# Antibody mutations at a mixed-polarity site on PqqD

This site on coenzyme PQQ synthesis protein D (PqqD), from Eubacteriales, mixes hydrophobic helical surface with lysines and acidic residues. A binder has to cover the nonpolar parts while accommodating both kinds of charge.

The target sequence is: MDRNTLIHLKKQISVTDLSGEKVMIDFDSGKYYMLKGVGNDIWDLIQSDITAGEIINKLLSEYDVTEDVCTSSVFTFLTKLKEIEFID

The starting antibody Fv is: VH: EVQLVESGGGLVQPGGSLRLSCAASGFKLGDFYSHWVRQAPGKGLEWLGEIDTGDGDTDYADSVKGRFTISADTSKNTAYLQMNSLRAEDTAVYYCARSTGFMPGLGFQYWGQGTLVTVSS VL: DIQMTQSPSSLSASVGDRVTITCRASQDIDDYLAWYQQKPGKAPKLLIYSADSLQSGVPSRFSGSGSGTDFTLTISSLQPEDFATYYCQQEYDYPYTFGQGTKVEIK

This is the structural model for those sequences.
């Protein structure tokens, strides 16, 4: 995972809002995953193809956070999404 | 540079109270989970509890439940551990840690360097 | 509470060795397993999360595997800076428990 990595959704994921928290449901595995906070914002951004670097730059413009923390946090989250096969 | 800095440790008598702080600068990316973890001298790591700053929910290990309280002031980017009814077995280095508020279960990415609490007569 | 049991408790190894540390959970924790490295006098450092995901900035000689109850941390070629104590931790259910640690020492 680096800033130039293209983030592309591998499949359609059902998302349900439960009291302000989004739950992603993967019908292939029967598992569900909860999104919180900025995770919801990243999820919205990846609904169209976008690079990891573009996600990072957007969040840096919106939050009082260092580039190192933003980059690490975004990579940690996107790596999880890749592991569960939500993104390529 | 991102840092978590614990403060407020020291020597306290059994039955006493102490409040620890965990302050951070330059690294708030929305809501987060703040954790407290302790390590007695020569021993392993023990998770004490967490606060989810998004909804204020807390959870505690049984060893400290009812005696310790975790809180946060998100405007100051600071978490707190209020320790009451301290016992000798609470003697440890106390770490604060943070995990992202994006999704649960992604490990604790950031740790402070710890503050020593000694509970002794 | 979910108990996390590490094996071995300690080991001696030489630079260049392949090192394997195991962690067993007392119940199925899916992939909610993290590995940390701790050097004396320092805070723990996250290496692996979700059983096999490498944290940013961690060298690729570290790898994790497993799911359910049995997990492994592997260091493919031990380096001088890898002599430390390693802990596993589950994040499946409260309280989030750690293993007792594995100390890796120079031979």
């Amino acid at each position: 995972m680096d800033r130039n990595t293209l983030i592309h959704l591998k499949k359609q994921i059902s998302v349900t809002d439960l009291s302000g928290e989004k739950v992603m449901i993967d019908f292939d595995s029967g598992k569900y995953y909860m999104l919180k906070g900025v995770g919801n914002d990243i999820w919205d951004l990846i609904q169209s193809d976008i690079t990891a670097g573009e996600i990072i730059n957007k969040l840096l413009s919106e939050y009082d956070v260092t580039e190192d923390v933003c980059t690490s946090s975004v990579f940690t989250f996107l790596t999880k999404l890749k592991e569960i096969e939500f993104i390529d | 540079e991102v840092q978590l800095v614990e403060s407020g440790g020291g020597l306290v008598q059994p039955g006493g109270s102490l409040r620890l702080s965990c302050a951070a600068s330059g690294f708030k990316l929305g809501d987060f989970y703040s954790h407290w973890v302790r390590q007695a001298p020569g021993k392993g790591l023990e998770w004490l509890g967490e606060i989810d700053t998004g909804d204020g929910d807390t959870d505690y290990a049984d060893s400290v439940k009812g005696r310790f309280t975790i809180s946060a002031d998100t405007s100051k980017n600071t978490a707190y551990l209020q320790m009451n009814s301290l016992r000798a077995e609470d003697t440890a280095v106390y770490y604060c840690a943070r995990s992202t508020g994006f999704m649960p279960g992604l490990g604790f990415q950031y740790w402070g360097q710890g503050t020593l609490v000694t509970v002794s007569s | 509470d979910i108990q996390m049991t590490q094996s071995p408790s300690s080991l001696s190894a030489s630079v260049g060795d392949r090192v394997t540390i195991t962690c067993r959970a007392s119940q199925d924790i899916d992939d909610y397993l993290a590995w940390y490295q701790q050097k004396p006098g320092k805070a723990p450092k996250l290496l692996i999360y979700s059983a096999d995901s490498l944290q940013s900035g961690v060298p690729s000689r570290f790898s994790g595997s497993g799911s359910g109850t049995d997990f492994t941390l592997t260091i493919s070629s031990l380096q001088p800076e890898d002599f430390a104590t390693y802990y596993c931790q589950q994040e499946y259910d409260y309280p989030y428990t750690f293993g007792q640690g594995t100390k890796v020492e120079i031979k």

HC and LC mark the binder's heavy and light chains, each numbered sequentially, and contact partners belong to the target. Every structure and binding effect here is a computational prediction, not a measurement.

## HC L29A, G30Y, G101L and M103Q

In CDR-H1, L29 packs against V38, Y63, V65 and C70, while G30 grazes V38 and Y63. In CDR-H3, G101 brushes K36 and G37, and M103 lies against Y33 and F77. With these mutations, the complex is predicted to form less readily.

The pose changes. HC Y30 meets E62, Y63 and D64, L101 meets Y63, Q103 hydrogen-bonds to S73, and A29 has no steady partner. Losing the leucine and methionine packing may outweigh the gains. The starting design stays.

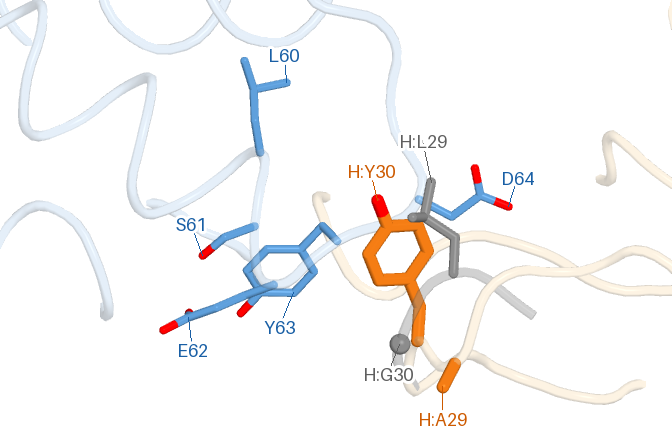
HC G30Y and L29A near E62, Y63 and D64, with the old binder laid onto the new pose (old side chains gray, new orange, target blue). Only one of the repeated predictions is pictured each time, with dashes for its possible hydrogen bonds; the text counts only contacts that most of the models share.

## HC G30F and F108L with LC D52G

HC G30 only skims V38 and Y63, HC F108 has no steady contact, and LC D52 sits near the like-charged E83. After these mutations, the binder is expected to hold the target more tightly than the starting design does.

HC F30 packs against V38, L59, Y63, V65, C70 and S73, and L108 stays off the target. HC K28 gains a salt bridge to D64, while L29 loses Y63 and V65. Hydrophobic burial and relief of acid repulsion could each contribute. This candidate becomes the best design so far.

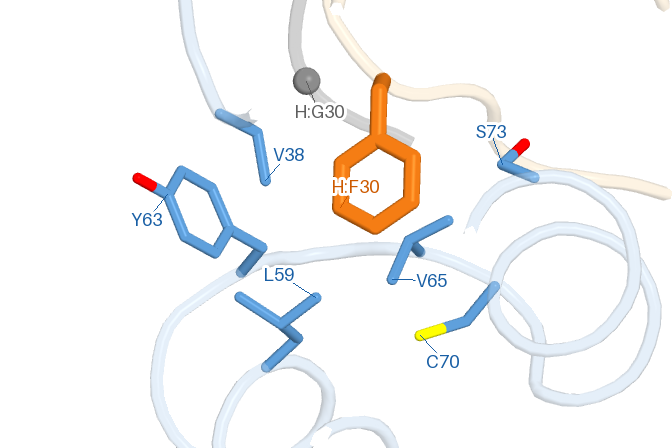
HC G30F among V38, L59, Y63, V65, C70 and S73, with the old binder laid onto the new pose.

## HC F27R, D55E and F102I with LC Y49G

HC F27 grazes T66 and V69, and HC D55 is near E21. HC F102 makes a backbone hydrogen bond with K36 and packs against V38, G39, I42, S73 and F77. LC Y49 contacts T76 and T79. This variant should bind far less tightly than the best design so far, by prediction.

No reliable pose emerges. Removing the well-packed rings at HC 102 and LC 49 is a plausible cause, though neither change is isolated.

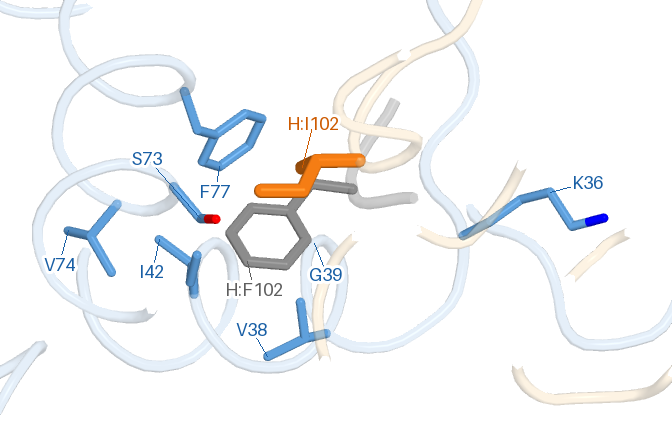
HC F102I with K36, V38, G39, I42, S73 and F77.

## HC F30K

HC F30 occupies the largely hydrophobic patch around V38, L59 and V65. In a word, the predicted binding with lysine is worse, and by a wide margin.

HC K30 reaches only G37 and Y63, and K28 loses its backbone bonding to T66. A charged side chain probably suits this patch poorly and may disturb the loop. Phenylalanine stays.

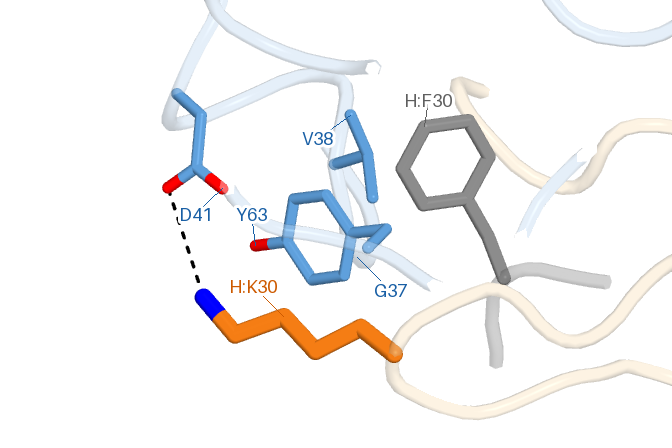
HC F30K near G37, V38, D41 and Y63, with the old binder laid onto the new pose.

## LC S53R

In CDR-L2, S53 lightly touches T79, K80 and E83. The computed effect of arginine on binding is strongly negative.

The complex has no dependable pose. Although E83 offers an opposite charge, a long cation may crowd this edge or repel K80. Serine stays.

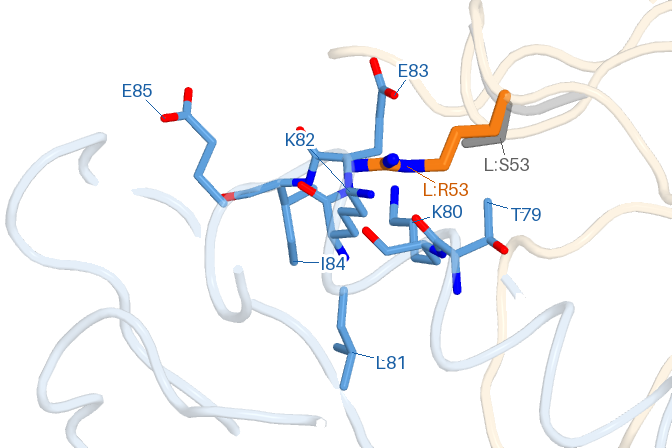
LC S53R near T79, K80 and E83, with the variant laid onto the earlier design's pose.

## HC F30G and Y110F with LC D31E and L54V

HC F30 fills the hydrophobic patch, and HC Y110 grazes V69, S72 and S73. LC D31 pairs with K80, while LC L54 has no steady partner. With these mutations, the complex is predicted to form more readily.

LC E31 bridges both K31 and K80, V54 brushes T79, and HC F110 packs on V69. HC G30 gives up the ring's packing, but L29 regains Y63. HC K28 loses its salt bridge, while the G26 and K28 backbones bond to T66 and D64, respectively. Glutamate's reach and the resettled loop may both help, and a ring at HC 30 appears dispensable. All these mutations carry forward.

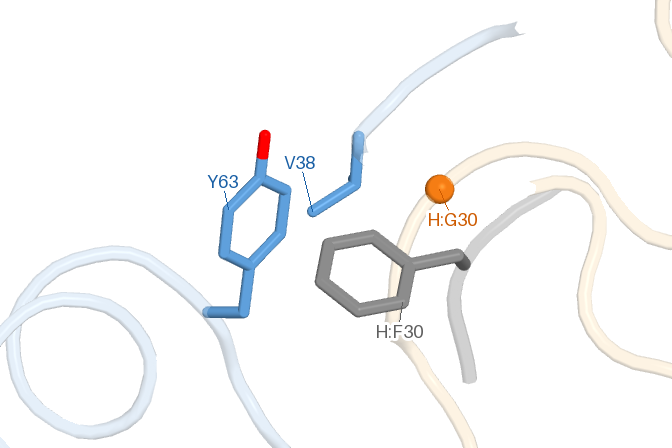
HC F30G beside V38 and Y63, with the old binder laid onto the new pose.

## LC S50G

LC S50 packs against K80 and hydrogen-bonds to it. With glycine, the binder is expected to hold on about as tightly as the best design so far.

LC G50 hardly reaches K80, but Y49 now packs against that lysine, perhaps compensating. Serine is retained.

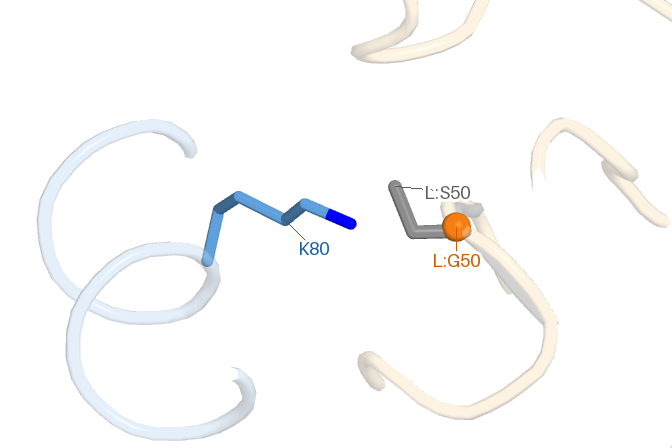
LC S50G beside K80.

## HC G26K with LC Y49K and S50R

HC G26 bonds backbone to backbone with T66. LC Y49 packs on T76 and bonds to its backbone, and S50 bonds to K80. This variant should bind far less tightly than the best design so far, according to the model.

No pose is reliable. Added cations near K80 may be repelled, although losing the tyrosine or the flexible glycine could also matter. None of these mutations is kept.

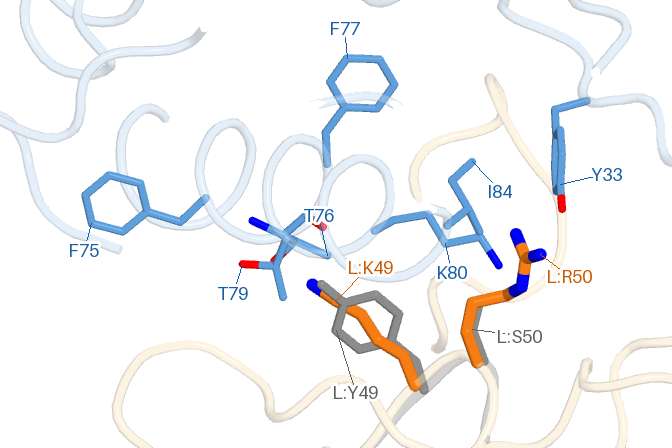
LC Y49K and S50R near T76, T79 and K80, with the variant laid onto the earlier design's pose.

## HC M103P and P104D with LC E31D

HC M103 packs against Y33 and F77, P104 rests on M34 and K36, and LC E31 bridges K31 and K80. Predicted binding is, in short, much worse.

The binder cannot be placed with confidence. Shifting the proline may reshape CDR-H3, and aspartate is a poor match for nonpolar M34. The candidate is set aside.

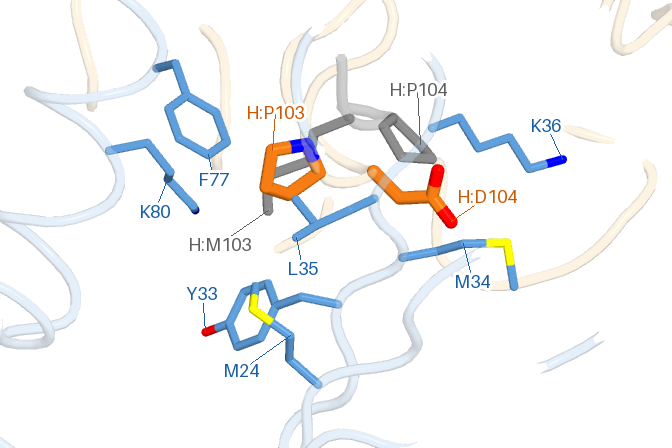
HC M103P and P104D near Y33, M34, K36 and F77.

## LC S53K

LC S53 still makes only glancing contact with T79, K80 and E83. Lysine has a strongly negative computed effect on binding.

As with arginine, no reliable pose results. Both suggest that long cations fit poorly beside K80, though size and charge are not separated. Serine remains.

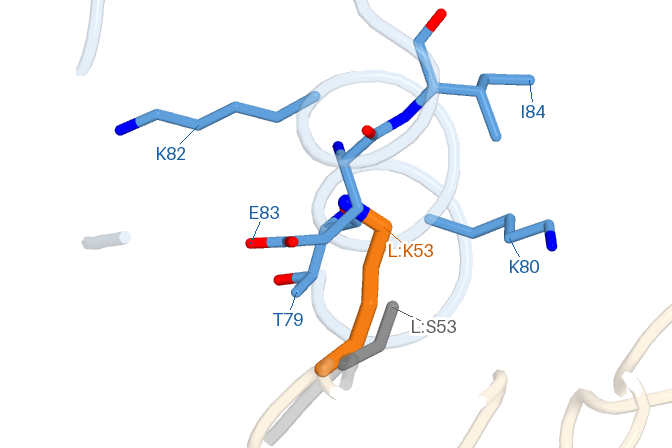
LC S53K near T79, K80 and E83, with the variant laid onto the earlier design's pose.

## HC F27M

In CDR-H1, F27 packs on V69. With methionine, the complex is predicted to form more readily.

HC M27 also packs on V69, so the contacts do not explain the gain. A flexible hydrophobic side chain may simply fit better. This becomes the best design so far.

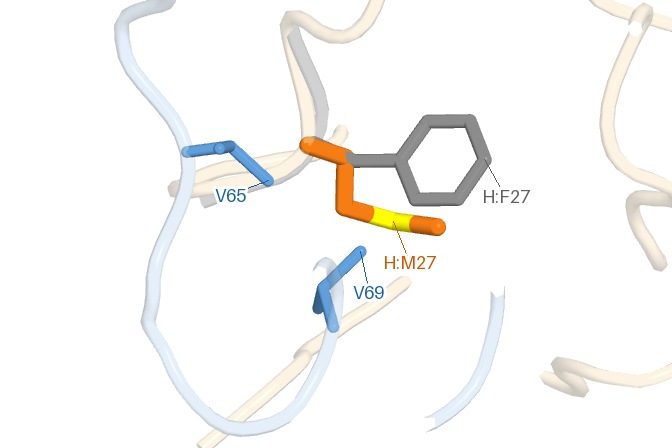
HC F27M beside V65 and V69.

## HC L29F, G30L and P104L with LC E31D

HC L29 packs against Y63 and V65, G30 grazes V38 and Y63, and P104 rests on M34. LC E31 spans K31 and K80. After these mutations, the binder is expected to hold on much more loosely.

HC F29 adds V38 and S73, L30 only brushes Y63, and L104 adds K36 packing and a backbone bond to M34. LC D31 loses K31. That lost salt bridge or loop strain may be responsible, but the otherwise richer contacts do not explain the drop. The candidate is dropped.

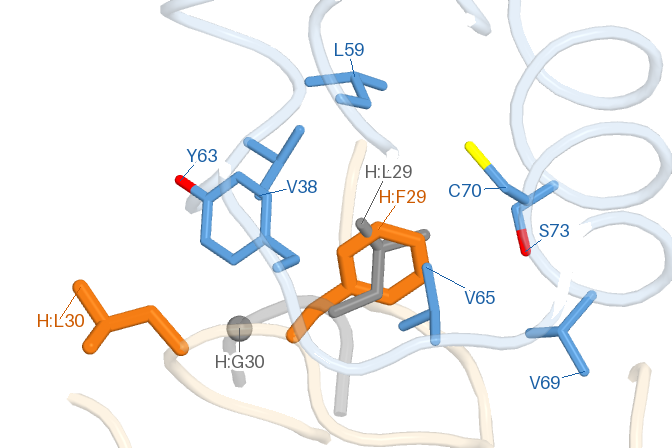
HC L29F and G30L near V38, Y63, V65 and S73.

## HC L106V

In CDR-H3, L106 packs against T76, F77 and K80. The valine variant should bind far less tightly than the best design so far, by computation.

It yields no trustworthy pose. Shorter, β-branched valine probably cannot reach this helical surface as leucine does. Leucine stays.

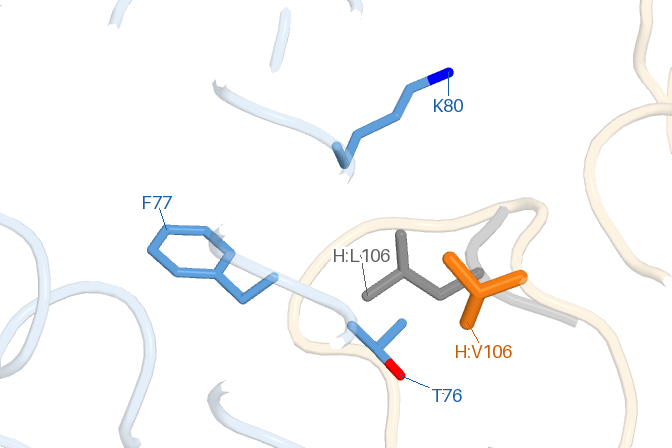
HC L106V beside T76, F77 and K80.

## LC G52V

LC G52 makes marginal contact with E83. In a word, the predicted effect of valine is neutral.

LC V52 likewise only grazes E83, while Q55 gains a hydrogen bond to S72. The position seems to tolerate small uncharged residues. Glycine is retained.

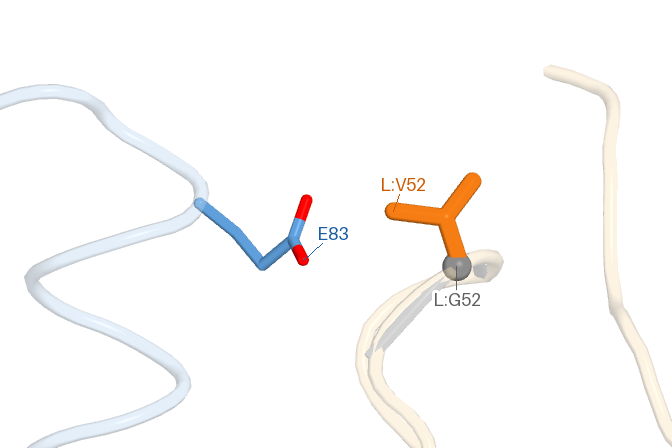
LC G52V near E83.

## HC L29P with LC E31D and G52D

HC L29 packs against Y63 and V65, LC E31 pairs with K31 and K80, and LC G52 skims E83. The computed effect of these mutations on binding is strongly negative.

HC P29 has no steady contact, and neighboring K28 loses D64. LC D31 keeps only K80, and D52 again places an acid near E83. Loop distortion, lost pairing and repulsion may all contribute. None of the mutations is kept.

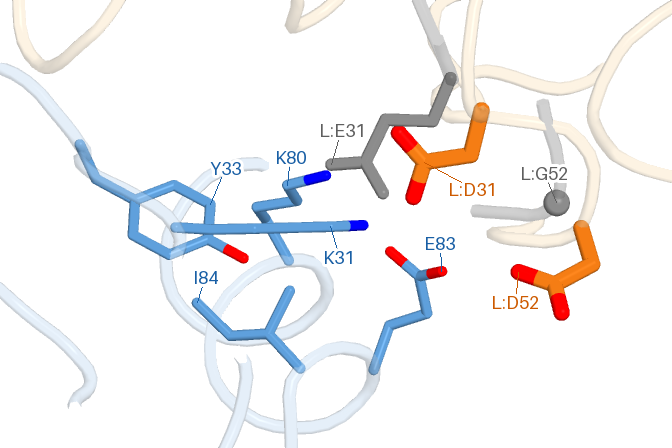
LC E31D and G52D near K31, K80 and E83.

## The best design

The best design overall carries HC F27M, F108L and Y110F with LC D31E, D52G and L54V. It has a confident modelled interface and is predicted to bind far better than the start.

Its sequence is: VH: EVQLVESGGGLVQPGGSLRLSCAASGMKLGDFYSHWVRQAPGKGLEWLGEIDTGDGDTDYADSVKGRFTISADTSKNTAYLQMNSLRAEDTAVYYCARSTGFMPGLGLQFWGQGTLVTVSS VL: DIQMTQSPSSLSASVGDRVTITCRASQDIDEYLAWYQQKPGKAPKLLIYSAGSVQSGVPSRFSGSGSGTDFTLTISSLQPEDFATYYCQQEYDYPYTFGQGTKVEIK

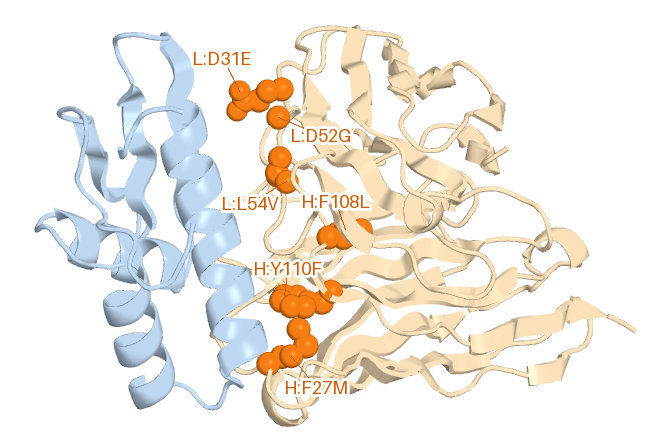
The final complex, with the target pale blue, the binder pale orange and side chains that differ from the start as orange spheres.

## What the predictions favor at this site

The predictions favor a hydrophobic CDR-H3: HC F102 against V38, I42 and F77, M103 against Y33 and F77, P104 on M34, and L106 along T76, F77 and K80. Leucine at HC 106 and methionine at HC 27, which rests on V69, have support from single mutations. HC L29 covers Y63 and V65, the CDR-H1 backbone bonds to D64 and T66, and LC Y49 lies on T76 and T79.

Acids meet the target's lysines, with HC D52 and D55 at K36, LC D30 at K31, and LC E31 spanning K31 and K80. The apparent preference for glutamate at LC 31 rests only on combined mutations.

The predictions disfavor lysine at HC 30, long cations at LC 53 and valine at HC 106. Less certainly, they argue against alanine or proline at HC 29, losing the rings at HC 102 and LC 49, and an acid at LC 52 near E83.